# Binding an edge strand and its neighbouring helix in HypA

A site built from a β-strand and the end of a helix poses a mixed chemical problem. Its backbone groups need hydrogen-bond partners once water is displaced, while its nonpolar side chains lie among charged ones that are costly to bury. The hydrogenase maturation factor HypA from Actinomycetes presents such a site, and the partner examined here is a minibinder of 89 residues. Every structure and binding outcome described here is a computational prediction, not a measurement.

The target sequence, which may represent one domain of the protein, is: MVHEVALSRQLAQAVTRAAGSRHVVRVDVRIGALRQVVPRSLEYAWTFTTHGTTLDGAELHVEWVPARVACQCGFEGTISGEFSALCPQCGAVARILAGEEFSLVSIDVDADPAPPPPAT

The starting binder is: NLKLRFRIIILPYDEKAEEKAKEILKKEPKASSEEQKEALREAIKEARERGDEKLEKNLEFVLRLFEEYGAYFYYDPEKNIITIIIILQ

This is the structural model for those sequences.
Amino acid sequence: MVHEVALSRQLAQAVTRAAGSRHVVRVDVRIGALRQVVPRSLEYAWTFTTHGTTLDGAELHVEWVPARVACQCGFEGTISGEFSALCPQCGAVARILAGEEFSLVSIDVDADPAPPPPAT
Amino acid sequence: NLKLRFRIIILPYDEKAEEKAKEILKKEPKASSEEQKEALREAIKEARERGDEKLEKNLEFVLRLFEEYGAYFYYDPEKNIITIIIILQ
């Protein structure tokens, strides 16, 4: 949970830097399976982090990226272990092809000027 | 009756970021990012002189993104969305 709160704060800062004081409607992100993010925890952390800000009520849309590896033994494919990139065929440390993503892809913002800032 | 929205697409900087921006817009931009920035400044001046405060503020928002980033924009009248692609450093 501390992990998801920290990610939500980082994301909110990036979104606010781009959107300024304008109301944000939707945020699209890519998150890799190797980031070990719990989807429901991220949802709660996002709601908590954005409450009372210009991001309040903004939808967070996540593209989950499966972990994929390539191994010298010839294996290439998706793995389900969240903690290490071990080859499921031979047990060696494999090369990560996908699954470490944490990137802001797009932000949808209302074009009308925001109302005056809240009293906080 | 669609409300006007901005869609800000964020591209990491690399050697092909401008080519990727052109593909996302599905149009060859007529003007460079710097030329679009200058056109925005002129449009802001015209909106201000006309007293169109809504347009002025919306154009200033777009211009700020151009000043902070390399950017391109495209307006889609069917969806009433201004897409702005910014390239991070």
């Amino acid at each position: 949970m501390v992990h998801e709160v920290a990610l939500s704060r980082q994301l909110a800062q990036a979104v606010t830097r781009a959107a300024g004081s304008r109301h944000v409607v939707r945020v699209d992100v890519r998150i890799g399976a190797l980031r070990q993010v719990v989807p429901r925890s991220l949802e709660y952390a996002w709601t908590f982090t954005t409450h009372g800000t210009t991001l309040d009520g903004a939808e967070l849309h996540v593209e989950w990226v499966p972990a994929r590896v390539a191994c010298q033994c010839g294996f290439e494919g998706t793995i389900s272990g969240e903690f290490s990139a071990l080859c499921p065929q031979c047990g060696a440390v494999a090369r990560i092809l996908a699954g470490e993503e944490f990137s802001l892809v797009s932000i949808d913002v209302d074009a009308d000027p925001a109302p005056p800032p809240p009293a906080t | 009756n669609l409300k006007l929205r901005f869609r800000i697409i964020i591209l990491p900087y690399d050697e092909k970021a401008e080519e990727k921006a052109k593909e996302i817009l599905k149009k060859e931009p007529k003007a460079s990012s710097e030329e679009q920035k200058e056109a925005l400044r002129e449009a802001i001046k015209e909106a201000r002189e006309r007293g169109d405060e809504k347009l002025e503020k919306n154009l200033e928002f777009v211009l700020r993104l151009f000043e902070e980033y390399g950017a391109y924009f495209y307006y889609d009248p069917e969806k009433n969305i201004i897409t702005i692609i910014i390239i991070l450093q």

In the starting model, the binder's first strand pairs with the target strand. Binder residues F6, I8 and I10 form backbone hydrogen bonds with target V109, I107 and V105, respectively, and L4, in the preceding loop, extends the pairing to target A111. Binder R5 and R7 form salt bridges with target D110 and D108.

The binder's third helix supplies the rest of the interface. Its K54 pairs with target D112, K57 and N58 hydrogen-bond to target R22, F61 rests against target A19 and R22, and R64 reaches the backbone of target A18. Each variant is made from, and compared with, the best design so far, called the template.

## The helix rim and the charged contacts

The replacement E68→K lowers predicted affinity. Position 68 lies on the binder's third helix, and both glutamate and lysine only graze target R17. No defined bond is lost, but placing a positive charge near an arginine plausibly turns a weak attraction into a repulsion. The starting design remains the template.

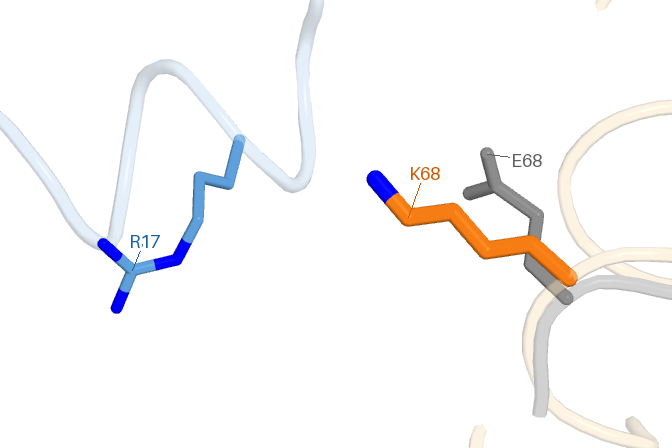
Binder replacement E68→K beside target R17, with the old side chain in gray, the new one in orange and the target in blue. The close-ups each come from a single predicted structure, whose polar contacts are dashed; a bond that most other predictions lack is treated as absent in the text.

With R5→E/R64→Y, the modelled interaction gets much weaker. On the binder strand, R5 lies against target V25 and pairs with D110, whereas glutamate sets a negative charge beside that same aspartate. On the helix, tyrosine hydrogen-bonds to the backbone of target R17 in place of the arginine's bond to A18. Binder F6 gains contact with target V109, but this does not compensate. Charge repulsion is a likely contributor, although the variant cannot separate the two replacements.

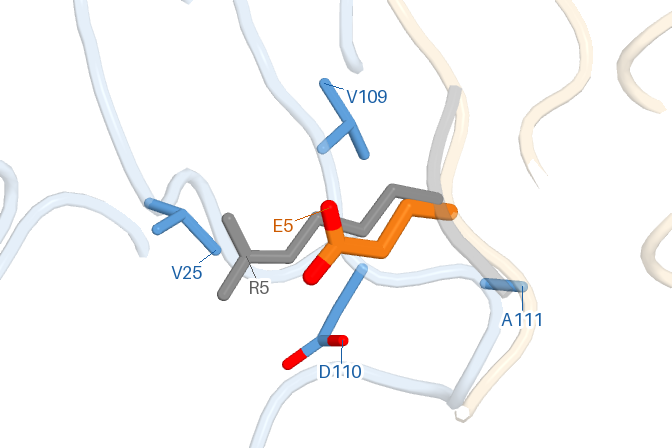
Binder replacement R5→E with target V25, V109, D110 and A111.

## Along the paired strands

The variant L4→F/R7→K is predicted to bind worse. Lysine preserves the salt bridge to target D108. Phenylalanine in the binder loop still touches target A111 and also reaches A114, but the backbone hydrogen bond that L4 makes with A111 disappears. The larger ring may loosen the end of the strand pairing, though lysine could also be a poorer partner for the aspartate than arginine is.

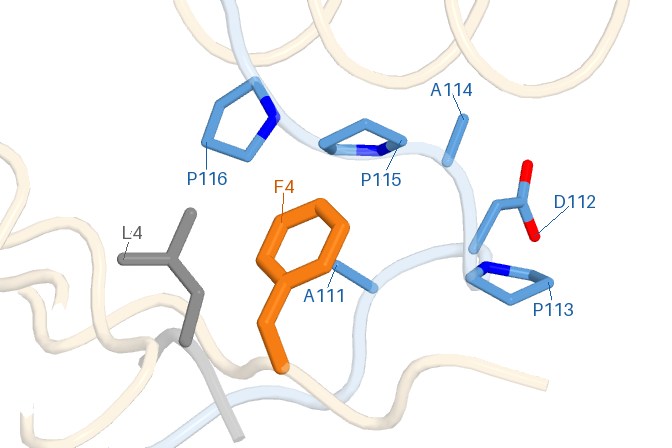
Binder replacement L4→F beside the target segment from A111 to P116.

Exchanging one isomer for another, I10→L, is expected to hurt. Like isoleucine, leucine at this strand position lies against target L104 and I107 and keeps the backbone bond to V105. The contacts therefore do not explain the loss, which may reflect a subtler difference in shape or in strand preference.

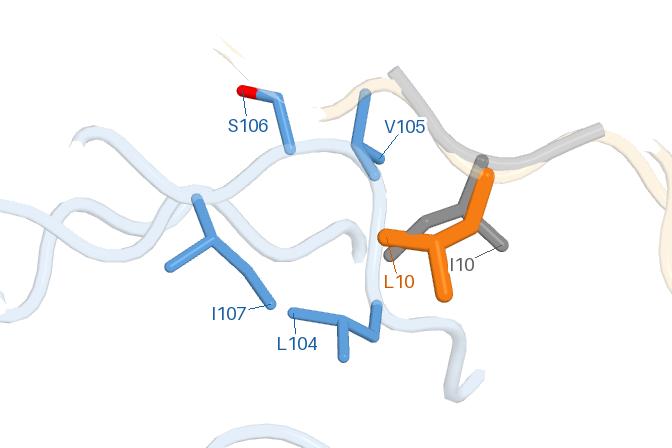
Binder replacement I10→L with target L104, V105, S106 and I107.

Together, F6→R/I8→N are predicted to destabilize the complex. In the template, these strand residues bond to the backbone of target V109 and I107 while resting against A111 and A18. Neither new residue holds a consistent contact, and the binder adopts a different pose. Charged and polar side chains probably suit this largely nonpolar surface poorly, but the share of each replacement is unknown.

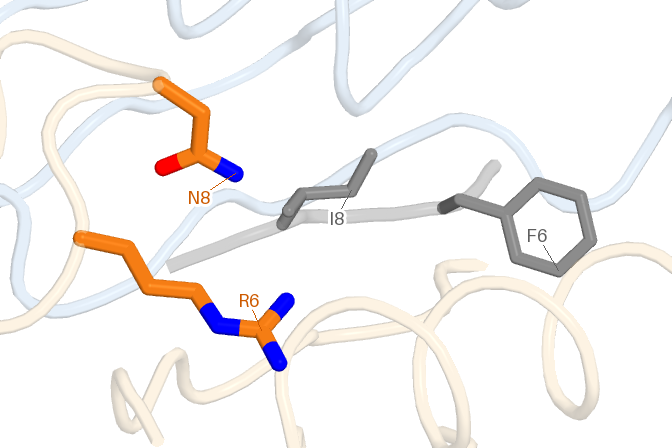
Binder replacements F6→R/I8→N, with the old binder superimposed on the new pose and no target residue near enough to be drawn.

Predicted affinity is far lower for F6→M/F61→M. On the strand, M6 keeps the backbone bond to target V109, but its packing moves from A111 to V109. On the helix, M61 retains target R22 and loses A19. The disturbance also spreads: binder I8 shifts from target A18 to I107, binder I9 settles against target S106, binder I10 leaves I107, and binder K57 loses its bond to target R22. Since methionine is itself hydrophobic, the result suggests that the bulk and rigidity of one or both rings matter.

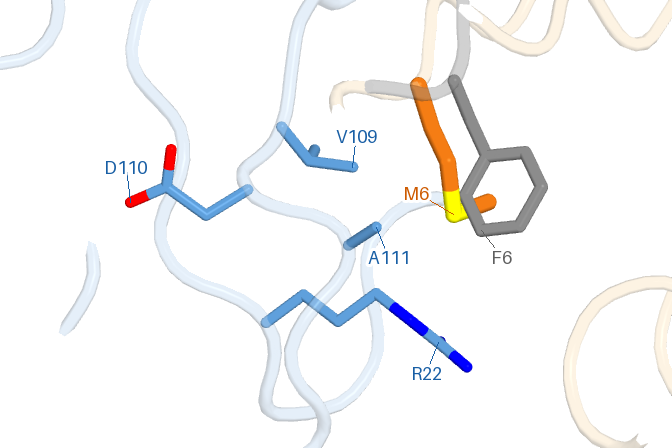
Binder replacement F6→M among target R22, V109, D110 and A111.

## Around the end of the target helix

Removing a side chain from the binder helix with E68→G weakens the modelled interaction. The glancing contact with target R17 vanishes, and binder I10 again loses its packing against target I107. Glycine tends to destabilize helices, which may contribute. Since lysine also fares worse here, a shared explanation is that glutamate offers a useful negative charge near R17.

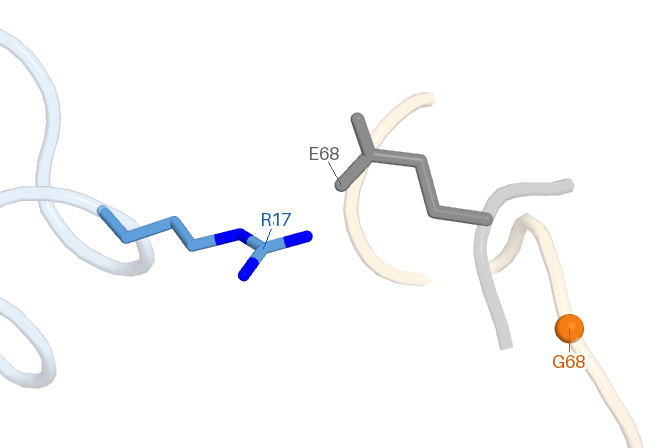
Binder replacement E68→G beside target R17.

On the nearby binder strand, I9→V is predicted to bind worse than the template. Both residues merely brush target V105 and S106, so the contacts give no clear reason. Valine keeps the β-branching that suits a strand, and the missing carbon may matter to packing within the binder, but this is conjecture.

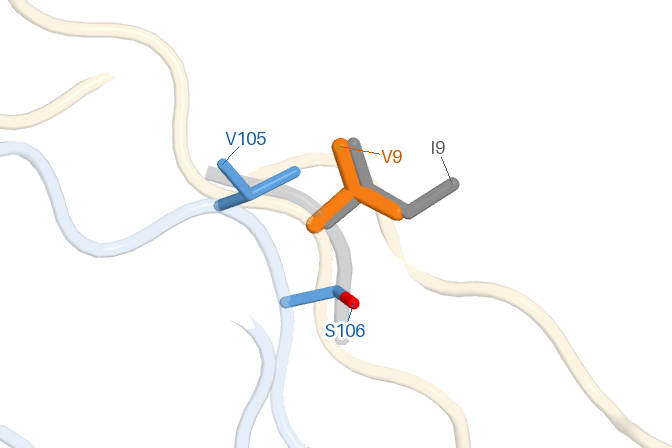
Binder replacement I9→V next to target V105 and S106.

The single replacement R64→M gives lower predicted affinity. Arginine on the binder helix hydrogen-bonds to the backbone of target A18, while methionine finds no lasting contact. The binder strand adjusts as well: F6 gains target V109, I8 moves from target A18 to I107, and I10 loses I107. Carbonyl groups at the C-terminal end of a helix lack their usual partners, so a long, positively charged donor plausibly serves them in a way that a thioether cannot.

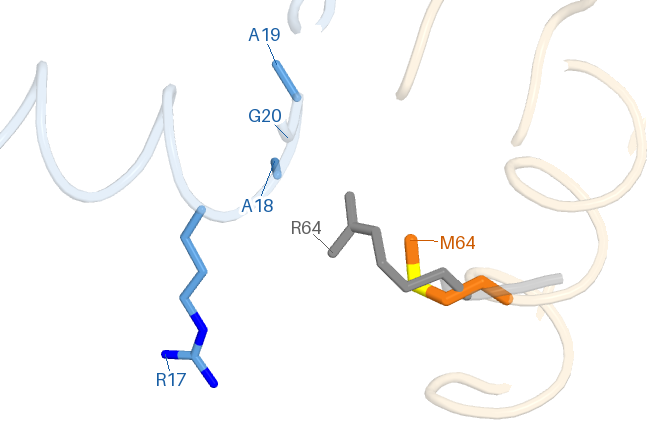
Binder replacement R64→M with target R17, A18, A19 and G20.

One residue along the binder helix, L65→Q is predicted to destabilize the complex. Leucine and glutamine alike make only marginal contact with target A18, but their surroundings differ. Binder F61 loses target A19, and the strand undergoes the same repacking of F6, I8 and I10 seen with R64→M. Leucine may thus support the nonpolar cluster between the binder's helix and strand, a role for which an amide is ill suited.

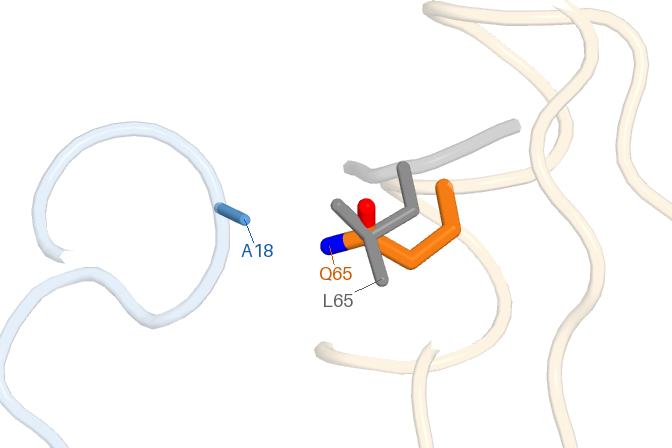
Binder replacement L65→Q beside target A18.

## The nonpolar face of the binder strand

The variant F6→E is predicted to bind far worse. Phenylalanine bonds to the backbone of target V109 and lies against A111, but with glutamate the complex cannot be modelled reliably, so no new contacts can be assigned. The cost of burying a carboxylate beside an already acidic target strand is a plausible cause. This variant isolates position 6, and it agrees with the losses seen when arginine or methionine is placed there alongside another replacement.

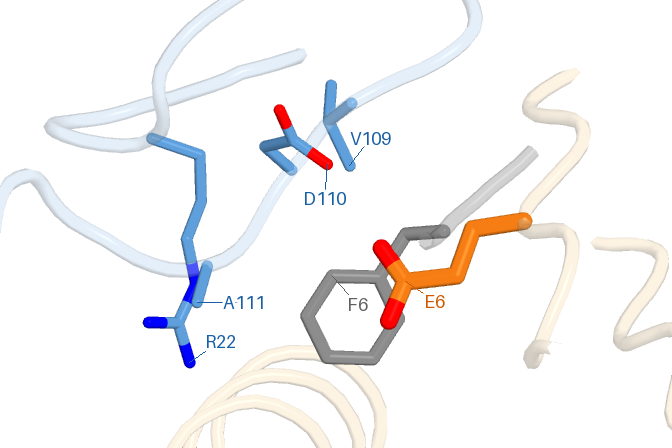
Binder replacement F6→E with target R22, V109, D110 and A111.

For I10→F, predicted affinity is higher. Phenylalanine keeps the backbone bond to target V105 and the packing against L104 and I107, and it also reaches S106 and A18. Binder I8 gains contact with target I107 as well. The ring spans the target's strand and helix, which suggests that there is room here that neither isoleucine nor leucine fills. This variant becomes the template.

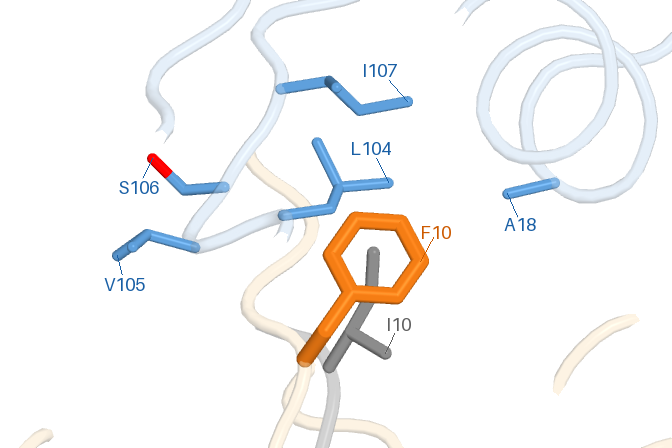
Binder replacement I10→F with target A18 and the segment from L104 to I107.

## The binder's third helix

On the new template, R64→L/E68→V makes the modelled interaction much weaker. In the F10 background, binder R64 hydrogen-bonds to the backbone of target R17 as well as A18, and E68 still grazes R17. Neither leucine nor valine engages the target, and binder L65 loses the packing against A18 that it has in this template. Nonpolar side chains cannot supply these hydrogen bonds, and the loss is consistent with the earlier single replacements at each position.

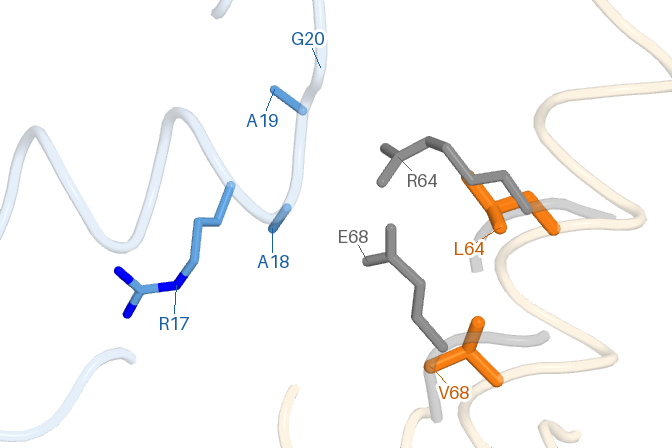
Binder replacements R64→L/E68→V opposite target R17, A18, A19 and G20.

A polar pair at the same positions, R64→E/E68→T, is expected to hurt greatly. The same contacts disappear, including that of binder L65 with target A18. Polarity alone thus appears insufficient. Glutamate cannot donate the arginine's hydrogen bonds, and its charge should be unfavourable near the carbonyls at the helix end, although the threonine may share responsibility.

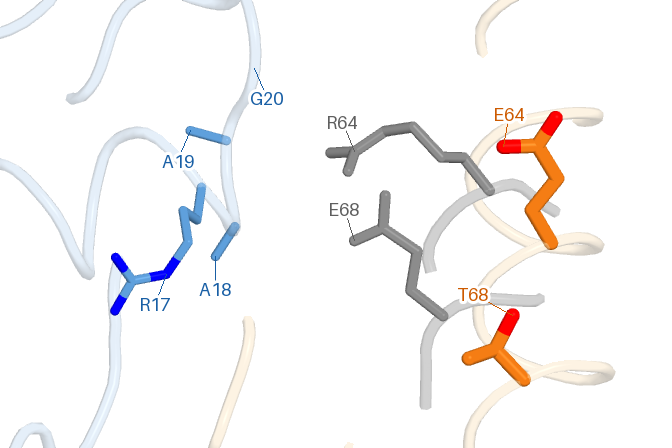
Binder replacements R64→E/E68→T opposite the target segment from R17 to G20.

## The periphery and the centre of the strand pair

The combination K27→I/K54→R is predicted to stabilize the complex. Position 27 lies in a binder loop and position 54 in the third helix, and neither holds a persistent target contact before or after the change. The starting design's salt bridge between binder K54 and target D112 is no longer maintained in the template. Direct contacts therefore do not explain the gain, and neither replacement can be credited alone. Both join F10 in the template.

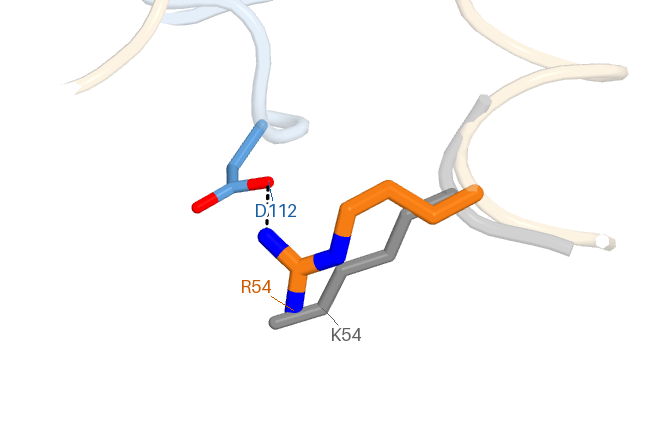
Binder replacement K54→R with target D112.

Predicted affinity is essentially unchanged by E15→P/K79→T. Both positions lie in binder loops, where neither the old nor the new residues engage the target. Binder F6 loses its contact with target R22, with no evident net cost. These replacements are not carried forward.

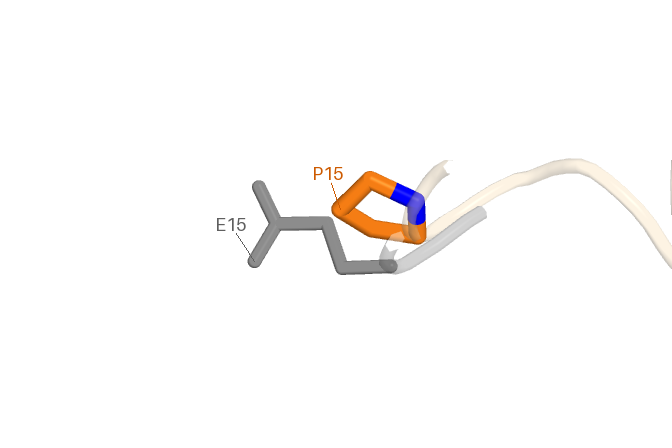
Binder replacement E15→P, with no target residue near enough to be drawn.

In the middle of the binder strand, I8→L weakens the modelled interaction. Leucine keeps the backbone bond and packing with target I107 and adds contact with A18, while binder F6 loses target R22. That loss also occurs in the preceding, neutral variant, so the contacts offer little explanation. The preference of β-branched isoleucine for a strand conformation may matter more than the added contact. The template keeps I8.

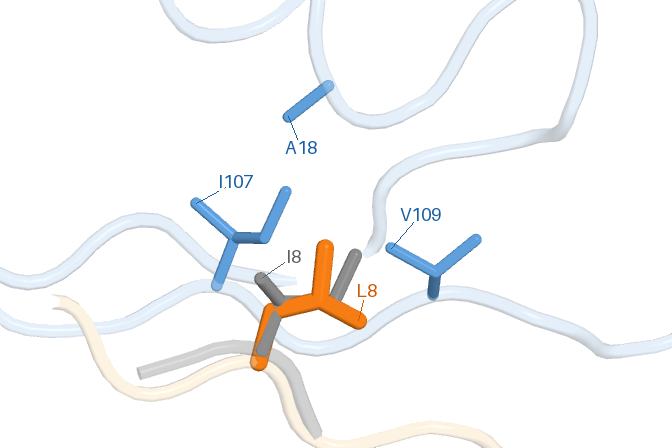
Binder replacement I8→L with target A18, I107 and V109.

## The interface as a whole

The best design carries I10→F/K27→I/K54→R. It is predicted to bind far better than the starting design, and its interface is modelled with confidence.

Its sequence is: NLKLRFRIIFLPYDEKAEEKAKEILKIEPKASSEEQKEALREAIKEARERGDERLEKNLEFVLRLFEEYGAYFYYDPEKNIITIIIILQ

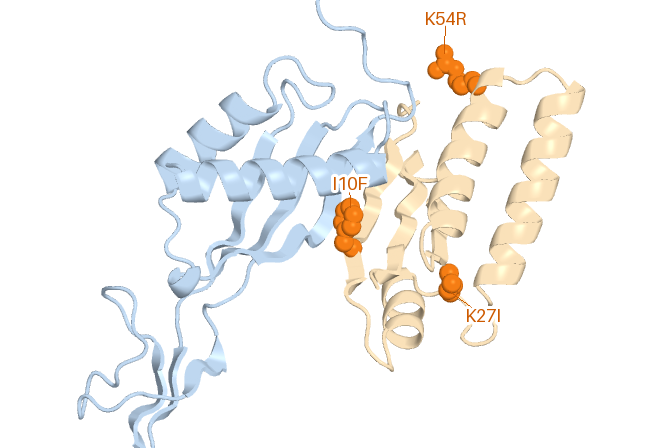
The whole final complex, with the target in pale blue, the binder in pale orange and the side chains that differ from the start as orange spheres.

The predictions favour a binder that pairs its backbone with target V105, I107, V109 and A111 and covers the adjoining surface with nonpolar side chains of particular shapes. These are phenylalanine at binder positions 6 and 10 and isoleucine at position 8, with leucine retained at position 4. The ring at position 10, which reaches both the target's strand and its helix, is the only gain traced to a single replacement. Isoleucine is preferred to valine at position 9. Binder R5 and R7 complement target D110 and D108, although neither is varied alone.

On the binder helix, the predictions favour arginine at position 64 as a hydrogen-bond donor to the backbone of target R17 and A18, with leucine at 65 and glutamate at 68. In the final model, binder F61 covers target A19 and R22, binder K57 and N58 hydrogen-bond to R22, and binder Y69, in the following loop, both bonds to and lies against target R17. Binder I27 and R54 are favoured as a pair, for reasons the contacts do not reveal.

The models argue against charged or polar residues on the strand's nonpolar face, an acid facing target D110, exchanging both F6 and F61 for methionine, and giving up R64 or E68. Even conservative exchanges of the strand isoleucines for leucine or valine lower predicted affinity, so this site appears to select for side-chain shape as well as hydrophobicity.